A nanobody against a Baekduia cupin

The surface this nanobody covers on its target, a cupin domain-containing protein from Baekduia sp., combines strands rich in hydrophobic side chains with loops that carry charged residues and an exposed proline. All structures and binding effects here are computed estimates that no experiment has tested.

Target sequence: MAPAGTTPPHRGGGGRRLPRSGRVTSEPVRVEKPWGHELIMERNDDFVVKRILLRAGHRSSLQLHVRKREWVIVEAGQVELTIGADPQALEVRTLQAGGVYRVPPGTVHRVLAVDDATILEIATPGDDDIVRLDDDYGRGT

Starting nanobody: QVQLVESGGGLVQAGGSLRLSCAASGFPVSTKNFAWYRQAPGKEREWVAAIVGKNGDTKYADSVKGRFTISRDNAKNTVYLQMNSLKPEDTAVYYCYVFVGKNYWGQGTQVTVSA

Predicted structure:
Amino acid sequence: MAPAGTTPPHRGGGGRRLPRSGRVTSEPVRVEKPWGHELIMERNDDFVVKRILLRAGHRSSLQLHVRKREWVIVEAGQVELTIGADPQALEVRTLQAGGVYRVPPGTVHRVLAVDDATILEIATPGDDDIVRLDDDYGRGT
Amino acid sequence: QVQLVESGGGLVQAGGSLRLSCAASGFPVSTKNFAWYRQAPGKEREWVAAIVGKNGDTKYADSVKGRFTISRDNAKNTVYLQMNSLKPEDTAVYYCYVFVGKNYWGQGTQVTVSA
């Protein structure tokens, strides 16, 4: 679920300042995608947290990551998850809000938004290790 | 009638080279992303390399990066895997893979690398 992104055009609320001692607020970084968008909520040397908004009827590419590991929570809506380590034996599951799944490295997966859906992704850090096996939008790896 | 047929496997000493071929029929190779997978005895099938149909961009598993090269010949409608500096750990059945509405696999070609 880490499709190719665009540069976010806008920062959220709150300007540059130091609030109370020891705390810093930041804006999520918005990345537009053909199926919706991502909000990067946190990125550091230990993990990445994204909120991913998928429009109804759209789906991610059929993809795997070379090294990235993901833990995903469905926050809203309904998704259909296609997943498996062996592409000959992919399973399909329907998940509602509260549903969870994991994507180890090398695991083939695709998410279809049955209705407008929001998912929360927590992943190991790192860039751009996606391999797209099939994509509705013609994107490369 | 999508079909994939692999060839080029065999027995080779460590350090040697082989080139695998995947002849595709039923669609132009330039229109779809291809992958090579392999399966060693007692292990799950694992991804090795991929090539993007439209632009020819490539990606590799860390275990083969720098040693293996995926490529294609659009006129022959064939995808290749050049395997150099082969190690015993590369011993497996190698499968060509494409998704064209559903999964399509070749029958596999055996690669055996002796010490």
């Amino acid at each position: 679920m880490a499709p190719a992104g665009t540069t976010p055009p806008h920062r959220g609320g709150g300007g540059r300042r130091l609030p109370r001692s020891g705390r810093v607020t930041s804006e999520p970084v918005r990345v537009e995608k053909p199926w919706g968008h991502e909000l990067i909520m946190e990125r550091n040397d230990d993990f990445v947290v994204k909120r991913i908004l998928l429009r109804a009827g759209h789906r991610s590419s059929l993809q795997l990551h070379v090294r990235k590991r993901e833990w995903v929570i469905v926050e809203a809506g309904q998704v259909e998850l296609t997943i498996g380590a062996d592409p000959q034996a992919l399973e399909v599951r329907t998940l509602q809000a509260g549903g969870v799944y994991r994507v180890p490295p090398g695991t083939v997966h695709r998410v279809l938004a049955v209705d407008d859906a929001t998912i929360l992704e927590i992943a190991t850090p790192g860039d751009d290790d996606i391999v797209r096996l099939d994509d509705d939008y013609g994107r490369g790896t | 009638q999508v079909q994939l047929v692999e060839s080029g496997g065999g027995l080779v000493q460590a350090g040697g080279s082989l080139r695998l071929s995947c002849a595709a029929s039923g669609f132009p190779v330039s229109t779809k992303n291809f992958a090579w997978y392999r399966q060693a005895p007692g292990k799950e099938r694992e991804w090795v390399a991929a090539i993007v149909g439209k632009n020819g961009d490539t990606k590799y598993a860390d275990s083969v990066k720098g040693r293996f090269t995926i490529s294609r010949d659009n006129a022959k409608n064939t995808v290749y895997l050049q395997m150099n500096s082969l190690k015993p750990e590369d011993t497996a059945v190698y499968y060509c893979y494409v998704f064209v509405g559903k999964n399509y696999w070749g029958q596999g070609t055996q690669v055996t690398v002796s010490a």

Numbering runs sequentially along each chain, with no antibody scheme. At the start, the binder's Trp47 rests on target Leu64, Val66 and Val131, while its Tyr37, Tyr97 and Trp105 gather around target Pro87. Every variant mutates the best design so far and is compared with it.

1. After p.Tyr97Leu + p.Phe99Tyr, does predicted binding go down? Yes, sharply. In the binder's CDR3, Tyr97 lies against target Pro87 and Leu133, and Phe99 against target Leu62 and Asp134. The variant has no reliable placement. Aromatic rings stack well on proline, so losing the ring at 97 may matter, though the new hydroxyl at 99 could also interfere.

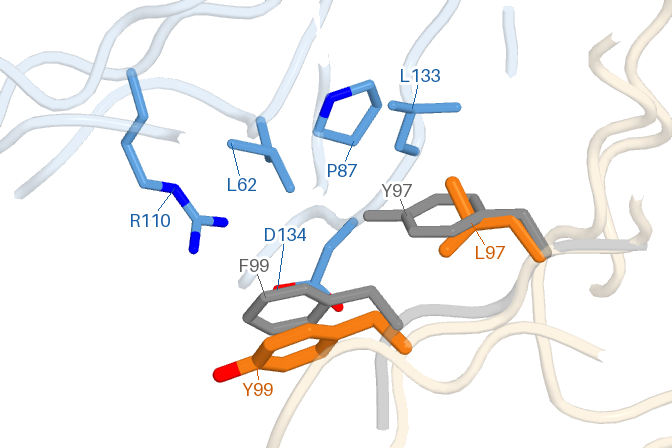
The p.Tyr97Leu + p.Phe99Tyr variant is overlaid on the earlier pose, with old side chains gray, new ones orange and target residues, including Pro87 and Leu133, blue. Each close-up shows one of several predicted models, with close polar atoms joined by dashes; the description keeps to bonds found in a majority of the models.

2. Is complex formation predicted to be favoured or disfavoured by p.Ala35Ile + p.Val52His? Favoured. In CDR1, Ala35 only grazes target Leu133, whereas Ile35 packs against target Val131 and Leu133, plausibly filling a hydrophobic gap. In CDR2, His52 trades valine's packing on target Gly140 and Thr141 for light contact with Ile130, Val131, Arg132 and Gly140. Binder Lys59 loses target Ile130. Neither mutation can take sole credit, and both are carried forward.

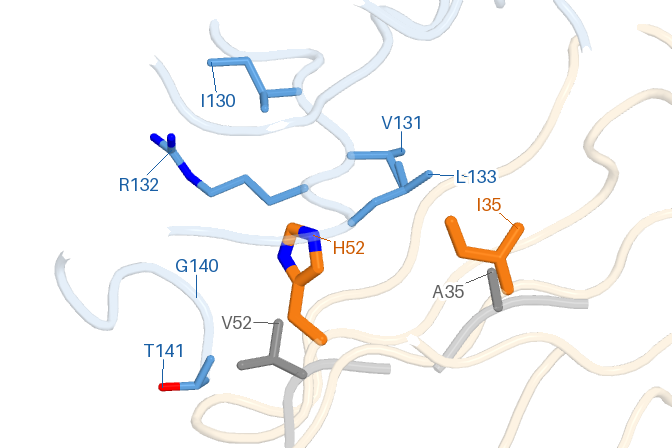
The p.Ala35Ile + p.Val52His mutations are shown with target Val131, Arg132 and Leu133.

3. Is the p.Asn33Asp + p.Tyr97Gln variant predicted to bind more strongly or more weakly than the best design so far? Much more weakly. Asn33, in CDR1, hydrogen-bonds to the backbone of target Arg132. Aspartate lacks its amide donor, and glutamine puts a polar group where a ring meets target Pro87 and Leu133. Either could explain why no dependable complex emerges.

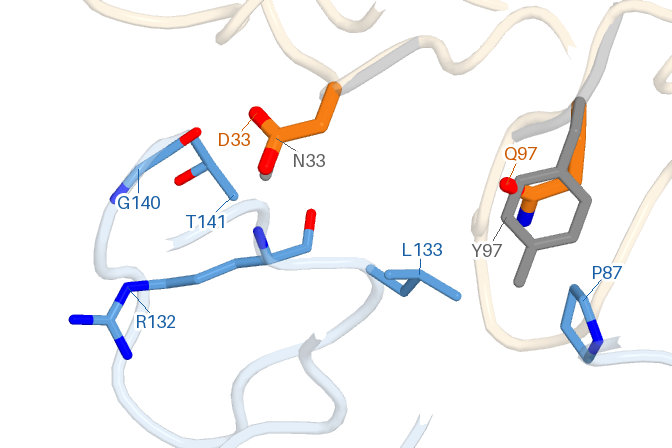
The p.Asn33Asp + p.Tyr97Gln variant is overlaid on the earlier pose near target Pro87 and Arg132.

4. Is p.Asn33Met + p.Asn103Asp bad news for predicted binding? Yes, very bad, and the binder's position becomes uncertain. Asn103, in CDR3, hydrogen-bonds to target Gln88 and the Pro87 backbone. Proline's backbone can only accept a hydrogen bond, which aspartate normally cannot donate. Methionine is likewise a poor substitute for Asn33's bond to target Arg132.

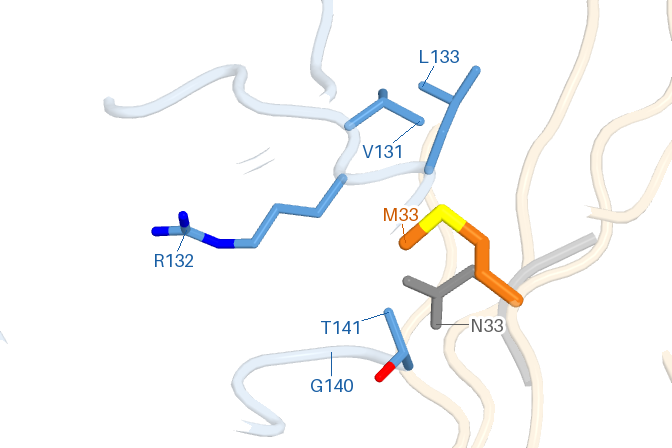
The p.Asn33Met mutation is shown with target Arg132 and Gly140.

5. What is p.Phe99Arg + p.Asn103Val expected to do to binding? Diminish it. Arg99 keeps phenylalanine's contact with target Asp134 and adds a salt bridge, but Val103 has no lasting contact in place of the bonds to target Pro87 and Gln88. The charge pair apparently cannot repay that loss, or carries a cost of its own.

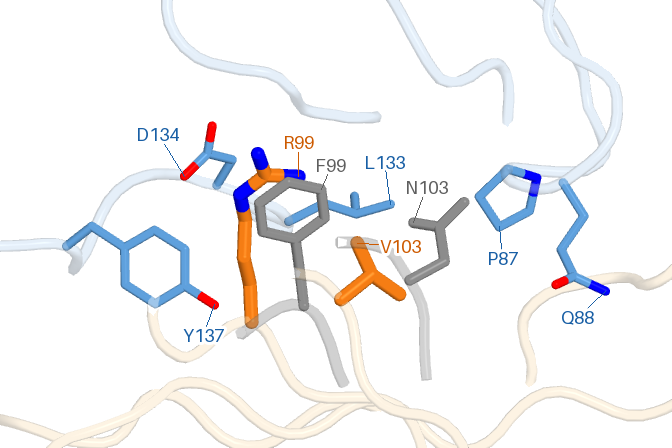
The p.Phe99Arg + p.Asn103Val mutations are shown with target Pro87, Gln88 and Asp134.

6. After p.Tyr97Asn + p.Asn103Asp, does modelled binding drop? Yes, steeply, with no trustworthy pose. Both mutations affect the hold on target Pro87, one removing the ring against it and the other the donor to its backbone.

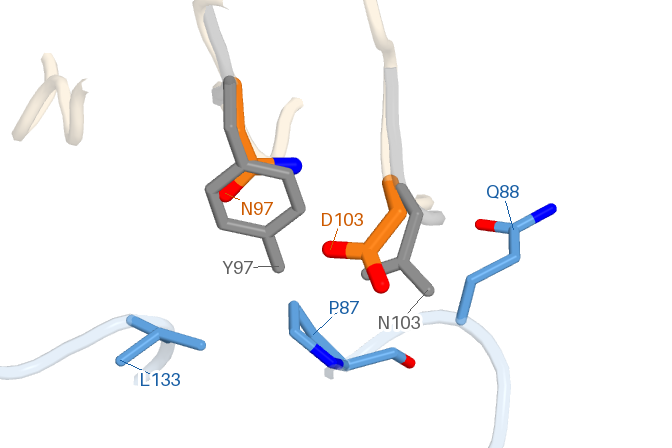
The p.Tyr97Asn + p.Asn103Asp variant is overlaid on the earlier pose near target Pro87 and Gln88.

7. Is the modelled complex favoured or disfavoured by p.Gly53Gln + p.Tyr97Asp? Strongly disfavoured, and its arrangement is unresolved. Gly53, in CDR2, makes no consistent contact, though a side chain there could strain the loop. The likelier problem is a charge at 97, facing nonpolar target Pro87 and Leu133.

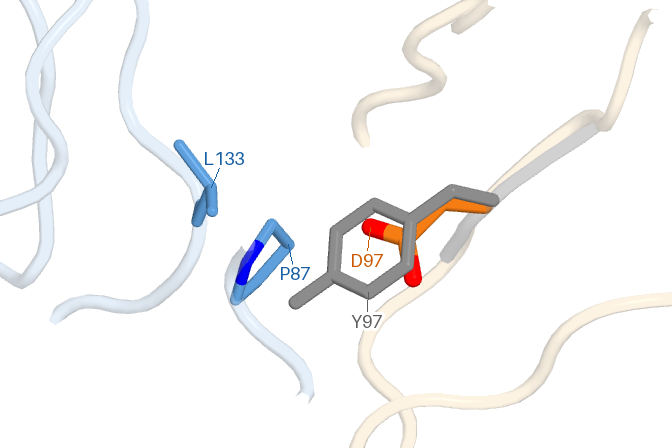
The p.Tyr97Asp mutation is overlaid on the earlier pose beside target Pro87 and Leu133.

8. Is p.Thr31Ile + p.Asn33Ser predicted to give a stronger or weaker binder? A far weaker one. In CDR1, Thr31 has no regular partner, and Ile31 merely brushes target Thr141. The shorter Ser33 bonds to the backbone of target Gly140 instead of Arg132. This suggests that a bond to the terminal loop is no substitute for one to the strand.

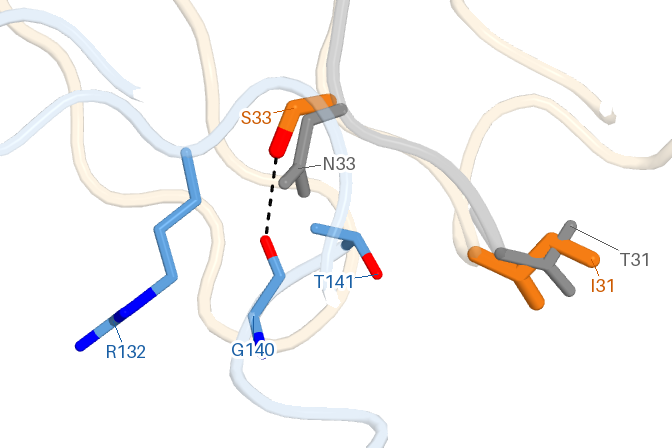
The p.Thr31Ile + p.Asn33Ser mutations are shown with target Arg132, Gly140 and Thr141.

9. Is p.Asn33Asp + p.Asn103Trp bad news for computed binding? Yes, severely so, and the model cannot place the binder with assurance. Both asparagines that bond to the target backbone, at Arg132 and Pro87, are gone, and tryptophan may be too bulky for the site.

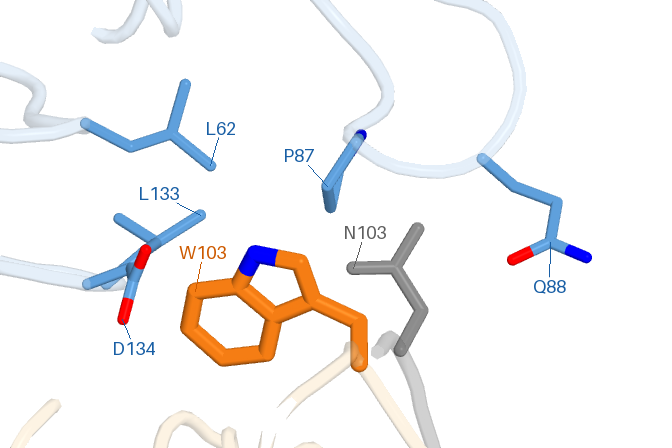
The p.Asn103Trp mutation is overlaid on the earlier pose near target Pro87 and Gln88.

10. What is p.Lys59Ala + p.Phe99Glu predicted to do to binding? Diminish it greatly, leaving no convincing pose. Lys59, in CDR2, lies along target Val66 and Val131 and bonds to the Asp128 backbone, a reach alanine lacks. Glutamate would meanwhile replace the ring on target Asp134 with a repelling charge.

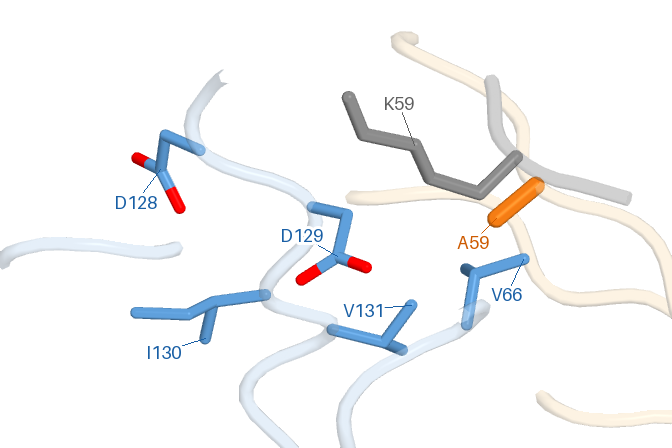
The p.Lys59Ala mutation is shown with target Val66, Asp128 and Val131.

11. After p.Tyr97Phe + p.Phe99Ile, does predicted binding go down? No, it goes up. Phe97 keeps tyrosine's packing on target Pro87 and Leu133, so the hydroxyl seems dispensable. Ile99 retains contact with target Asp134 and adds Leu133, which binder Ile35 also touches. A snugger hydrophobic cluster around that leucine may explain the gain, and the pair is carried forward.

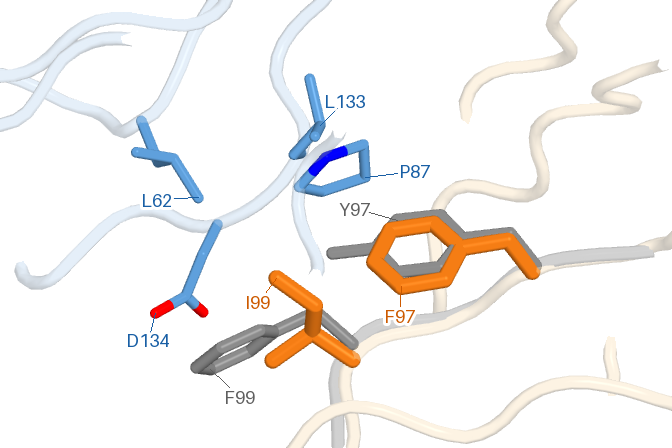
The p.Tyr97Phe + p.Phe99Ile mutations are shown with target Pro87, Leu133 and Asp134.

12. Is complex formation expected to be favoured or disfavoured by p.Gly53Leu + p.Lys59Leu? Disfavoured. Leu53 gains packing on target Gly140, and Leu59 meets the same target residues that lysine now does, Val66, Asp129 and Val131. The contacts do not explain the decline, though losing glycine's flexibility or a positive charge near Asp129 might.

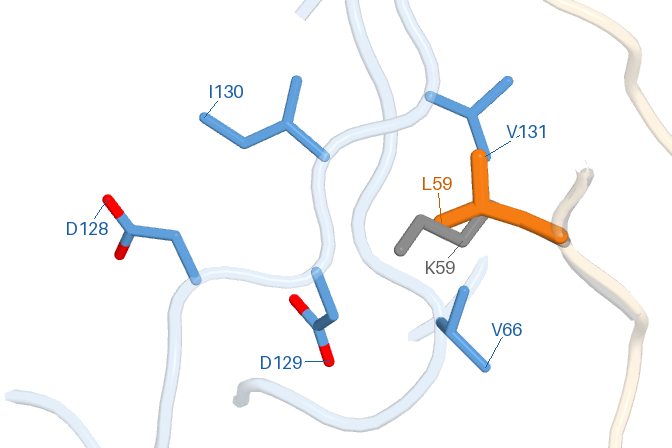
The p.Lys59Leu mutation is shown with target Val66, Asp129 and Val131.

13. Is the p.Asn33Asp + p.Ile99Phe variant a stronger or weaker binder in the model? Far weaker, with its placement in doubt. Restoring Phe99 may loosen packing on target Leu133, but earlier designs accommodate it. Suspicion therefore falls mainly on Asp33, which probably cannot keep the bond to target Arg132.

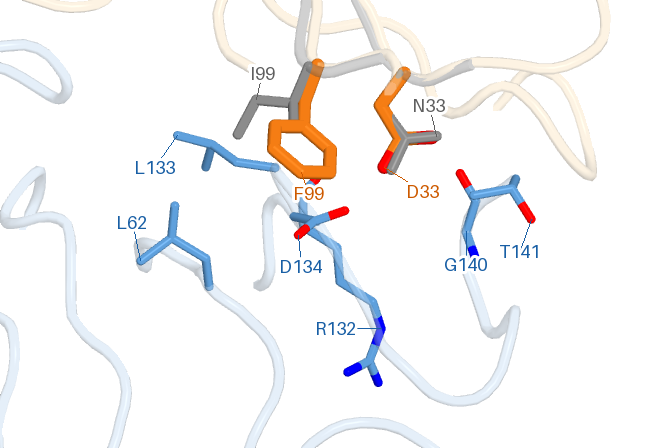
The p.Asn33Asp + p.Ile99Phe variant is overlaid on the earlier pose near target Arg132 and Leu133.

14. Is p.Thr31Gln + p.His52Lys bad news for predicted binding? No, neither good nor bad. Gln31, like threonine, stays clear of the target. In the best design so far, His52 hydrogen-bonds to the target Arg132 backbone. Lys52 packs on target Thr141 instead, and binder Lys59 regains target Ile130. The exchange appears even, and it is not adopted.

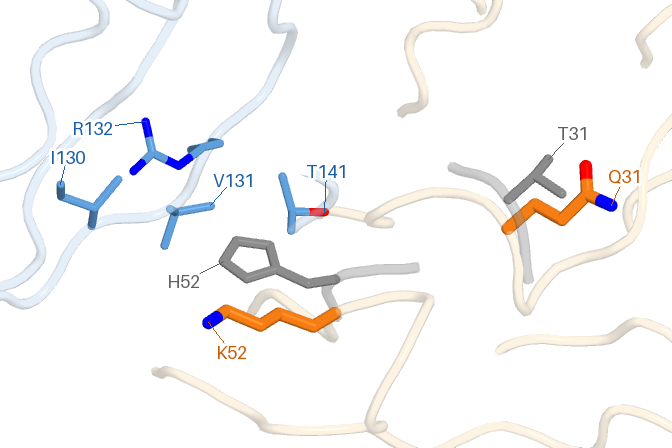
The p.Thr31Gln + p.His52Lys mutations are shown with target Ile130, Arg132 and Thr141.

15. What is p.Thr31Tyr + p.His52Trp expected to do to binding? Diminish it substantially. Tyr31 finds no stable partner, and Trp52 swaps the bond to target Arg132 for packing on Gly140. Binder Lys59 picks up target Ile130, while binder Trp105 loses its bond to target Gln88. Since Lys52 gives up the Arg132 bond without apparent harm, the bulk of the new rings is a likelier cause.

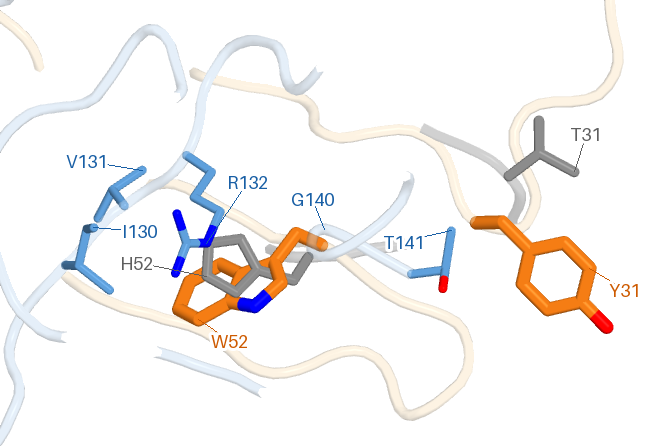
The p.Thr31Tyr + p.His52Trp mutations are shown with target Arg132, Gly140 and Thr141.

16. After p.Thr31Asn + p.Ile99Met, does computed binding fall? Yes, it falls. Position 31 remains out of contact, and Met99 adds target Leu62 to Leu133 and Asp134. However, binder Asn103 and Trp105 lose their bonds to target Gln88, and binder Arg45 trades its salt bridge with target Asp86 for a bond to Gln88. The longer side chain may shift the binder against that loop.

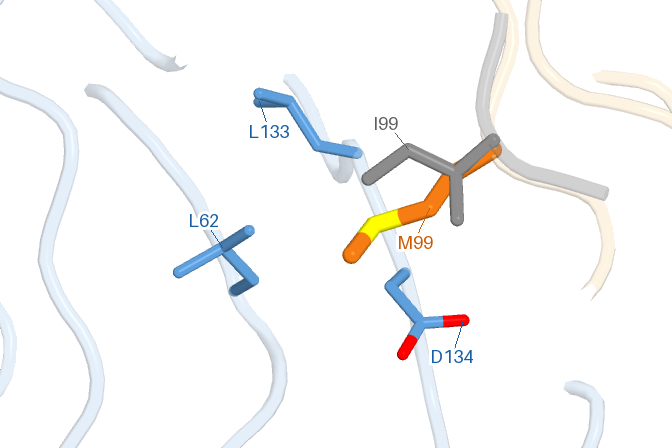
The p.Ile99Met mutation is shown with target Leu62, Leu133 and Asp134.

The best design overall is variant 11, carrying p.Ala35Ile + p.Val52His + p.Tyr97Phe + p.Phe99Ile. It is predicted to bind far better than the start, with a confidently modelled interface.

Final nanobody: QVQLVESGGGLVQAGGSLRLSCAASGFPVSTKNFIWYRQAPGKEREWVAAIHGKNGDTKYADSVKGRFTISRDNAKNTVYLQMNSLKPEDTAVYYCFVIVGKNYWGQGTQVTVSA

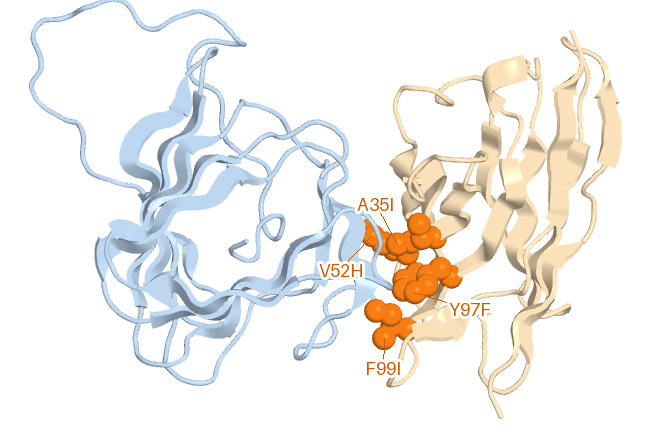
The final complex shows the target in pale blue and the binder in pale orange, with side chains that differ from the start as orange spheres.

What does this target want from a binder? Although every mutation is tested in a pair, the predictions favour branched hydrophobic side chains at binder positions 35 and 99 around target Leu133, and an aromatic ring at 97 against target Pro87. They favour keeping Asn33 and Asn103 for their backbone hydrogen bonds, along with Gly53 and Lys59. Position 52 appears to accept histidine or lysine, while 31 offers little contact. The unmutated framework supplies Trp47 on the target's hydrophobic patch, Tyr37 and Trp105 on target Pro87, and salt bridges from Arg45 and Asp62 to target Asp86 and Arg67. The predictions argue against acidic residues at 33, 97, 99 or 103, polar replacements for the ring at 97, and large rings together at 31 and 52.